An exposed loop proline sat in the middle of this site on the DAC domain of DisA, the DNA integrity scanning protein of Fusobacterium nucleatum subsp. nucleatum. A hydrophobic helix face lay to one side of it and a charged helix to the other.

Target: KQDLMDIIVKVAPGSPLREGVDYILDAGIGALIIIGYDDEVEKVRDGGFLIDCDYTPERIFELSKMDGAIILNDDCSKILYANVHVQPDNSYSTTESGTRHRTAERAAKHLKREVVAISERKKNVTLYKGNLKYRLKNFDE

Starting 67-residue minibinder: MSPRARFDMAKAQVDDLVARPRAGGPSDELWDELFSKYDEFEYAHYLLRKTQKAVAAGLVPNGAVDQ

The two are predicted to dock like this:
Amino acid sequence: KQDLMDIIVKVAPGSPLREGVDYILDAGIGALIIIGYDDEVEKVRDGGFLIDCDYTPERIFELSKMDGAIILNDDCSKILYANVHVQPDNSYSTTESGTRHRTAERAAKHLKREVVAISERKKNVTLYKGNLKYRLKNFDE
Amino acid sequence: MSPRARFDMAKAQVDDLVARPRAGGPSDELWDELFSKYDEFEYAHYLLRKTQKAVAAGLVPNGAVDQ
């Protein structure tokens, strides 16, 4: 389906977003990244800092050191917010076990937007959009 | 094939499939081919990065990514 292809392409090797993800993974830290901003995203945004800077892999890596989520614009050319407490409606289901990934799955369903979750424990990257979930392969196993 | 060459080839193959016209949406065959090539691209990426880290750590020669 086109939605899954669009998700995978944005994080494809060599892309600017993938470079940032790799830095975060290599540092052994986690992240929650929401792609896109509209009124629905604003309604679930609780706090955080307005950053409004051009995206670079180095900047998203540094901002991921803070707790909370990072919000990018639709084409991932700008970092809009960091340190966001994302509050998706609890009525959206999740099969994930960890708090970050449960929030990510619910946010993707609630907002109908792409969400990237990085697990520091499992060292993996999971992509969510709507009801779709895709985990990038971990070749160390 | 060197890690760099494998990465460059895999990237070119994925870029080509992504760029193809898709009037009415992609076919099942296009989707299957894209995911297959994307899996190879992810592995080529993994291999290149693993080799680069080994170079940075001084465990293998600087030319290892091109070997």

All structures here were computed, and each outcome came from comparing predicted interfaces, with nothing measured.

The binder's second helix made most of the contacts, running from W31 on target K1 and M5, past the proline, P13, to R49 and K53 at target D26.

## Candidate 1: R22Y/Y38W/Y43F

In the R22Y/Y38W/Y43F variant, the binder's predicted hold on the target was stronger. On the second helix, W38 kept the tyrosine's contacts with target I8, A12 and P13 and also reached M5 and V9, while F43 stayed on target F139. On the first helix, Y22 lost the arginine's contact with target M5. The larger ring at 38 may have covered the hydrophobic face better, but no edit was isolated. This became the current lead.

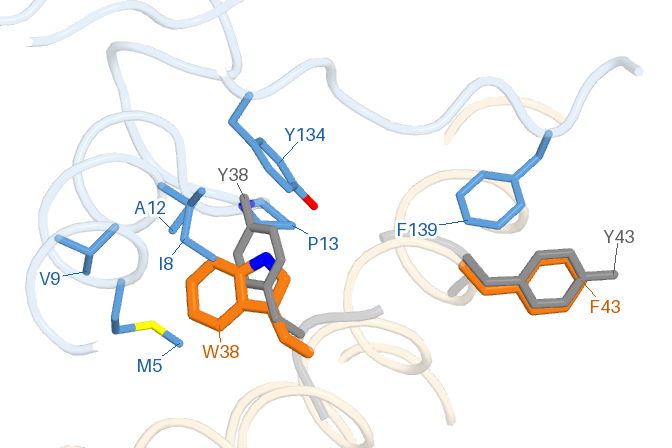
Y38W and Y43F by target M5, I8, V9, A12, P13 and F139, with old side chains gray, new ones orange and target residues blue. Throughout, dashed lines are the polar contacts of just the one model drawn; some don't hold up in repeat predictions, and the text doesn't count them.

## Candidate 2: F35D/D39Y/F41I

For the F35D/D39Y/F41I variant, the computed strength of binding shrank. Binder F35 had rested on target L4 and M5, where aspartate found no lasting contact. Y39 lay against target K137 and F139 but gave up the salt bridge to K137, and I41 still met target P13. Losing either hydrophobic cover or the charge pair could explain the drop, and the edits were discarded.

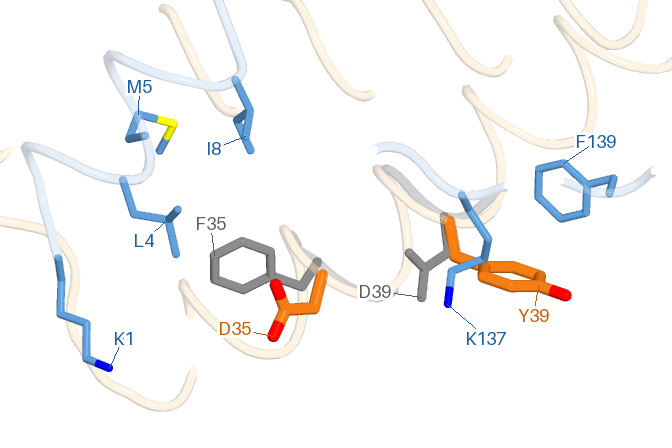
D39Y and F35D near target L4, M5, K137 and F139.

## Candidate 3: F7W/D8L/G25N

With F7W/D8L/G25N, predicted binding stayed about where it was. On the first helix, W7 added target G14 to the phenylalanine's contact with P13, while binder W38 slipped off that proline, perhaps an even trade. Binder positions 8 and 25 had no stable target contact before or after. The current lead stood.

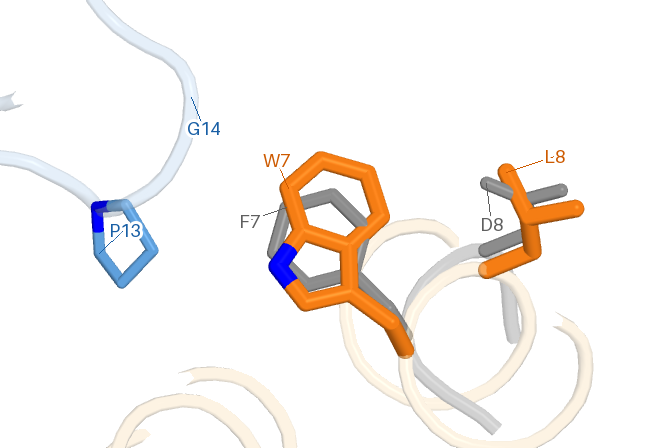
F7W and D8L with target P13 and G14.

## Candidate 4: W38Y/F41L/Q67N

In the W38Y/F41L/Q67N variant, the modelled hold was essentially unchanged. Y38 kept target I8, A12 and P13 but lost M5 and V9. Leucine replaced phenylalanine against target P13, and the binder's last residue stayed clear of the interface. The tryptophan's extra reach thus seemed dispensable here, though the edits were not kept.

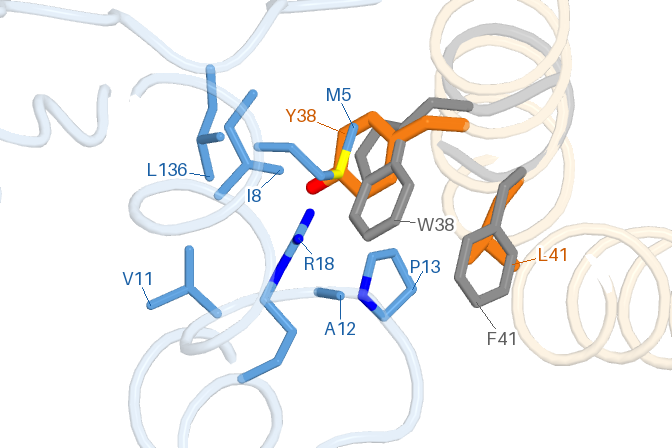
W38Y and F41L near target M5, I8, A12 and P13.

## Candidate 5: W38Y/F41L/F43Y

For W38Y/F41L/F43Y, the expected strength of binding persisted. Y38 again covered less of the target helix, while L41 and Y43 maintained contact with target P13 and F139, respectively. Binder K11 now met target G14 and binder D32 paired with target K1, possibly compensating. The current lead stayed.

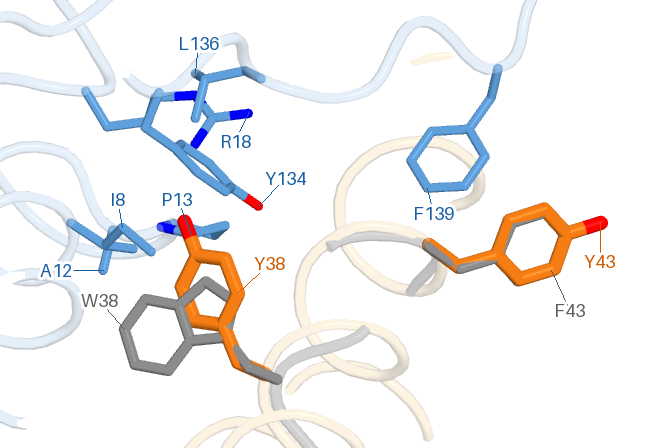
W38Y and F43Y beside target I8, A12, P13 and F139.

## Candidate 6: W31L/R49N/K53N

When W31L/R49N/K53N was made, predicted binding went down sharply. L31 still touched target K1 and Q2 but fell short of M5. At the other end of the helix, the asparagines lost the salt bridges to target D22 and D26, and binder H45 lost its hydrogen bond to D22. Loosening both ends at once probably hurt, and the set was dropped.

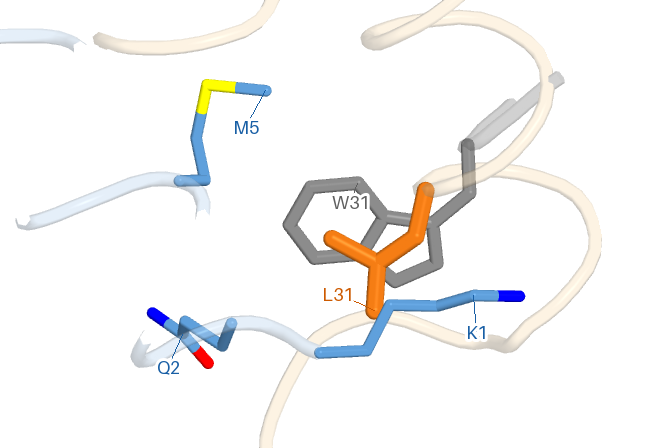
W31L beside target K1, Q2 and M5.

## Candidate 7: F7W/P21V/V65P

In the F7W/P21V/V65P variant, the predicted hold was slightly stronger. W7 again spanned target P13 and G14 as binder W38 left the proline. Neither 21 nor 65 made a steady contact, but binder Y22 now leaned on target Q2 and hydrogen-bonded to D6. Removing the neighbouring proline may have let the first helix settle, although this was not tested separately. This became the current lead.

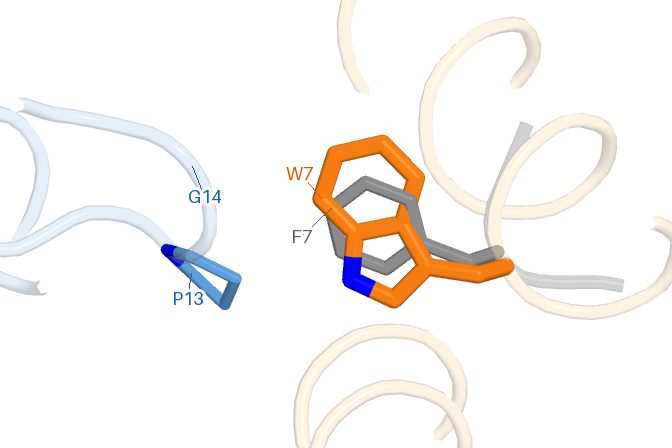
F7W against target P13 and G14.

## Candidate 8: W7F/W38Y/F43Y

For W7F/W38Y/F43Y, the computed strength of binding shrank greatly. F7 lost target G14, Y38 exchanged target M5 and V9 for P13, and Y43 remained on target F139. Binder Y22 also moved its hydrogen bond from target D6 to Q2. Shrinking both tryptophans might have mattered, but W38Y and F43Y had been tolerated together, so the size of the loss was hard to explain. The current lead was retained.

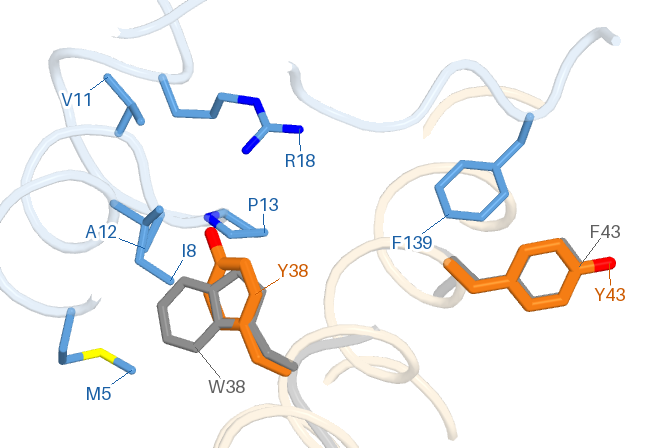
W38Y and F43Y near target M5, I8, P13 and F139.

## Candidate 9: W31D/F41Y/H45S

With W31D/F41Y/H45S, predicted binding fell steeply. In the current lead, W31 covered target K1, Q2 and M5, F41 and H45 lay on target P13, and H45 hydrogen-bonded to target D22. The variant could not be placed reliably on the target, so its contacts were unknown. Aspartate would be a poor partner for methionine, but any of these edits could have contributed. None was kept.

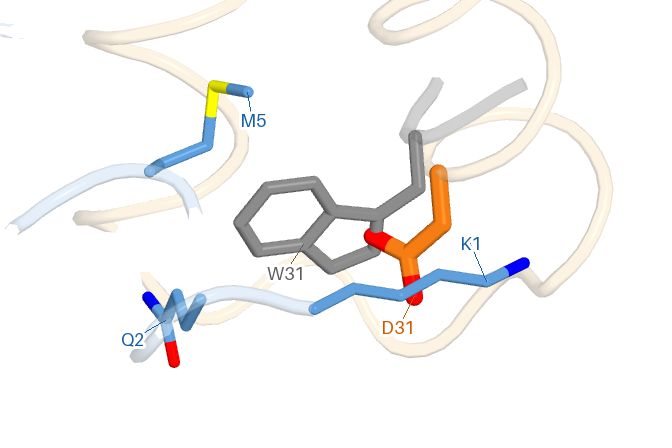
W31D with target K1, Q2 and M5.

## Candidate 10: R49N

In the R49N variant, the modelled hold was about the same. Arginine had formed salt bridges with target D22 and D26, whereas asparagine only grazed D22. Exposed charge pairs often gain little because water competes for them, which may have applied here. This pointed to W31L, K53N or the combination as the problem in candidate 6. The current lead kept R49.

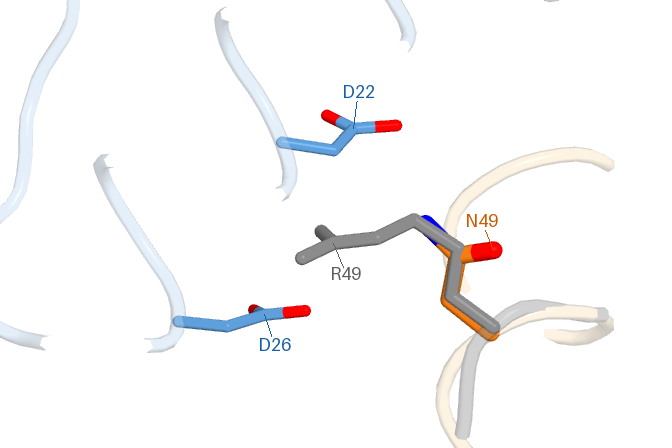
R49N opposite target D22 and D26.

## Candidate 11: W7F/Y22R/W38Y

For W7F/Y22R/W38Y, the predicted strength of binding held roughly level. F7 gave up target G14, and R22 only brushed target M5, D6 and V9. Y38 covered less than tryptophan but hydrogen-bonded to the backbone of target I8, while binder V18 and V21 closed onto target M5. These gains may explain why losing both tryptophans cost so much less than in candidate 8. The edits were not adopted.

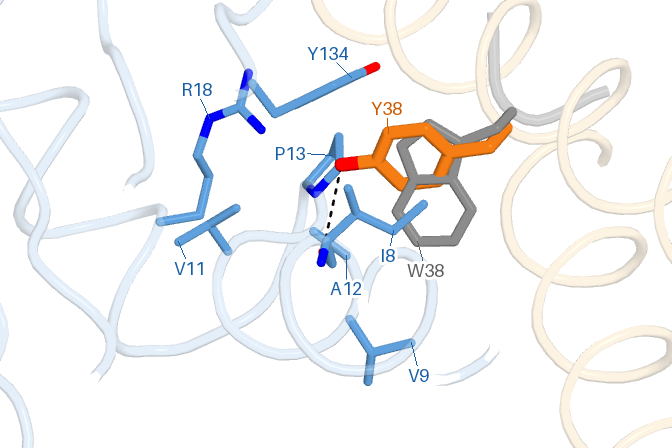
W38Y near target I8, V9, A12 and P13.

## Candidate 12: G25N

When G25N was made alone, predicted binding went up. Neither glycine nor asparagine at this binder loop position touched the target consistently, so the contacts did not explain the gain. An effect on loop shape was possible, although the same edit had brought no net benefit within candidate 3. This became the current lead.

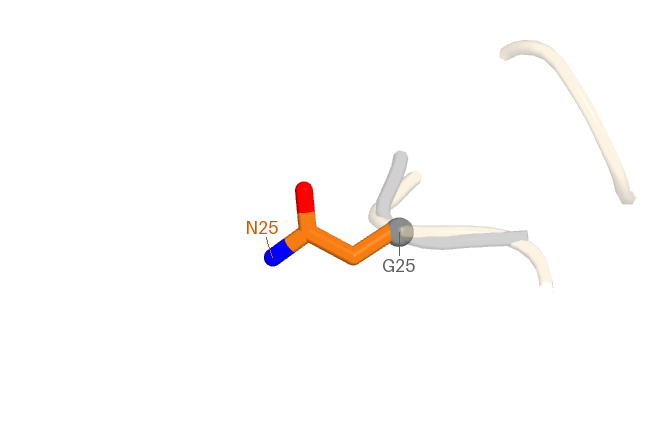
G25N in the binder, with no target residue near enough to show.

## Candidate 13: F41L/F43Y/H45N

In the F41L/F43Y/H45N variant, the computed hold was weaker. Each edited position kept its partners: L41 on target P13, Y43 on target F139, and N45 on target P13 and D22. Elsewhere, packing was lost at target V9, D22 and K137, suggesting a shifted helix. F41L and F43Y had been tolerated in candidate 5, making H45N a suspect, though an unproven one. The current lead stood.

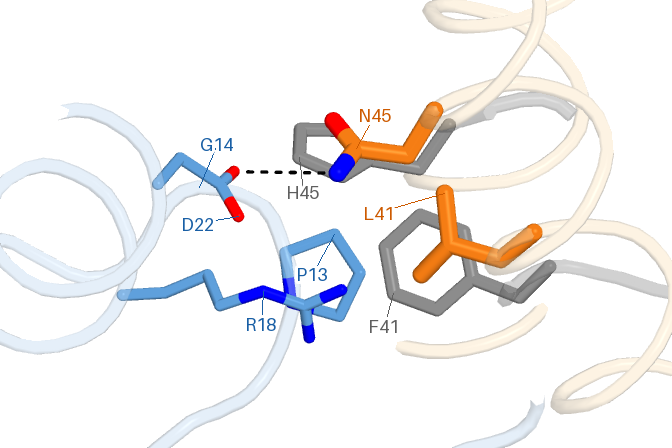
H45N and F41L near target P13, G14, R18 and D22.

## Candidate 14: E42L/F43I/Y46W

For E42L/F43I/Y46W, the predicted strength of binding dropped a long way. L42 still lay against target P13 and F139 but could not replace the glutamate's salt bridge to target R18. I43 and W46 stayed on target F139, with W46 still hydrogen-bonding to D140, while binder W38 left target M5 and V9. The lost charge pair was a plausible cause, and the edits were discarded.

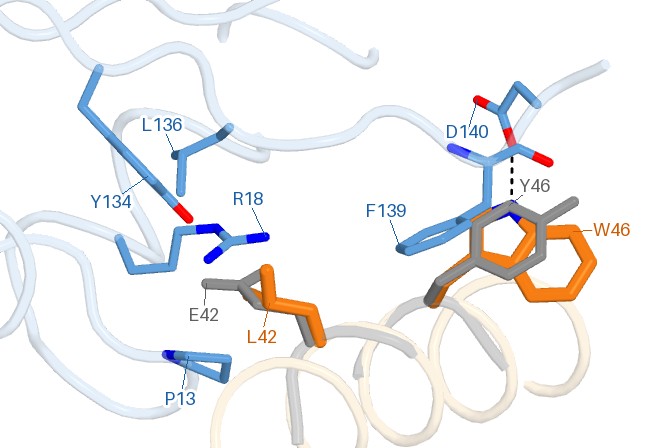
E42L and Y46W among target P13, R18, F139 and D140.

## Candidate 15: R49N

With R49N made in the N25 background, modelled binding stayed put. A hydrogen bond to target D22 replaced the arginine's salt bridges, and binder Y46 moved its hydrogen bond from target D140 to the F139 backbone. The charge at 49 again appeared optional, but the edit was not carried forward.

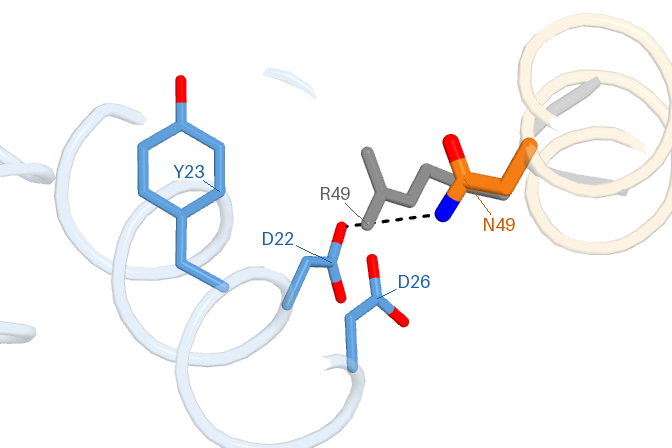
R49N by target D22, Y23 and D26.

## Candidate 16: E42F

In the E42F variant, the predicted hold was far weaker. Phenylalanine kept target P13 and F139 and added I8, but the salt bridge to target R18 vanished, and binder L34 and F35 lifted off target M5. As with leucine, a hydrophobic side chain probably left that arginine shielded from water without a counter-charge. The current lead kept E42.

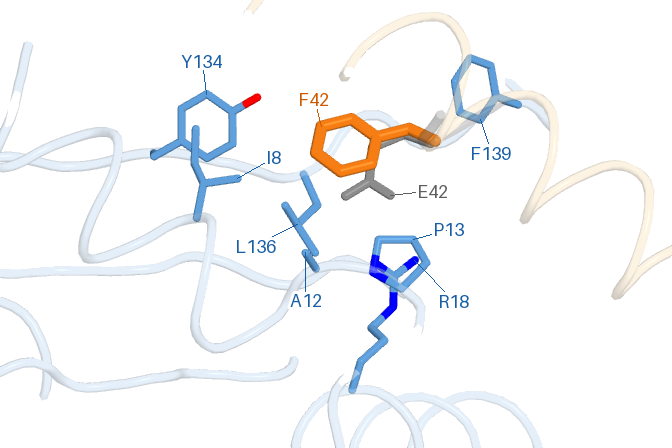
E42F among target I8, P13, R18 and F139.

## Candidate 17: F43Y

For F43Y, the expected strength of binding persisted. Either ring rested on target F139, so the hydroxyl seemed unimportant, and this edit alone was unlikely to account for candidates 8 or 13. The current lead kept F43.

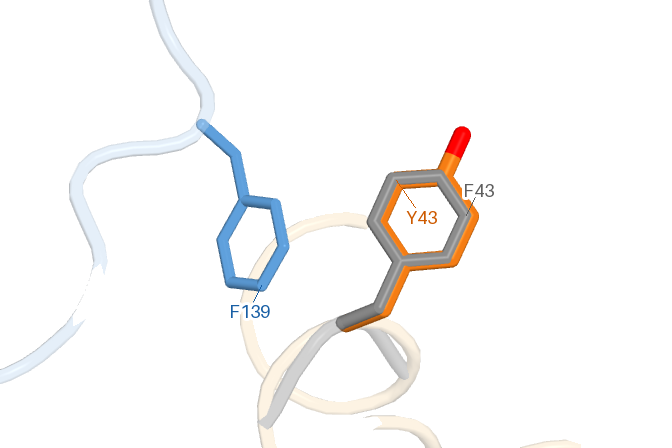
F43Y against target F139.

## What the predictions favored

The best design was candidate 12, which carried F7W/P21V/R22Y/G25N/Y38W/Y43F/V65P. Its interface was confidently modelled, and it was predicted to bind far better than the start.

Final sequence: MSPRARWDMAKAQVDDLVARVYAGNPSDELWDELFSKWDEFEFAHYLLRKTQKAVAAGLVPNGAPDQ

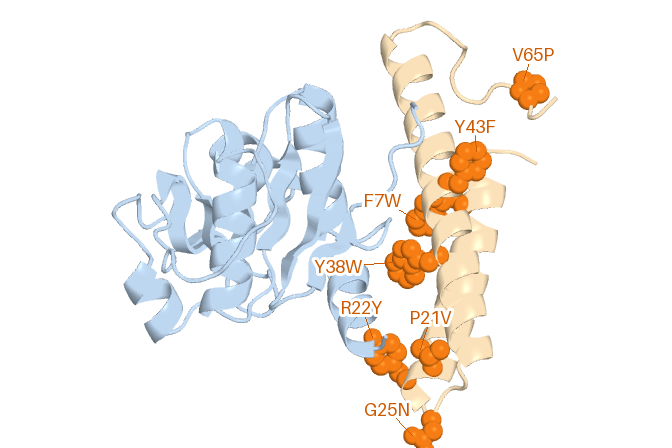
The whole final complex, with the target pale blue, the binder pale orange and side chains changed from the start as orange spheres.

The predictions favored an aromatic-rich helix with a central glutamate, binder E42, paired to target R18. Around it, binder W31, F35 and W38 covered the hydrophobic face near target M5, binder W7, F41 and H45 surrounded target P13, and binder F43 and Y46 lay on target F139. Binder D39 and K53 offered complementary charges to target K137 and D26, though neither was tested alone. Asparagine was favored at binder position 25 without any steady contact.

On the binder, position 43 accepted phenylalanine or tyrosine, 49 did without its charge, and smaller rings at 7 and 38 were tolerated in some backgrounds. The clearest thing to avoid was a hydrophobic residue at 42. On the less direct evidence of combined edits, the predictions also disfavored smaller or acidic side chains at 31 and 35, and replacing the histidine at 45.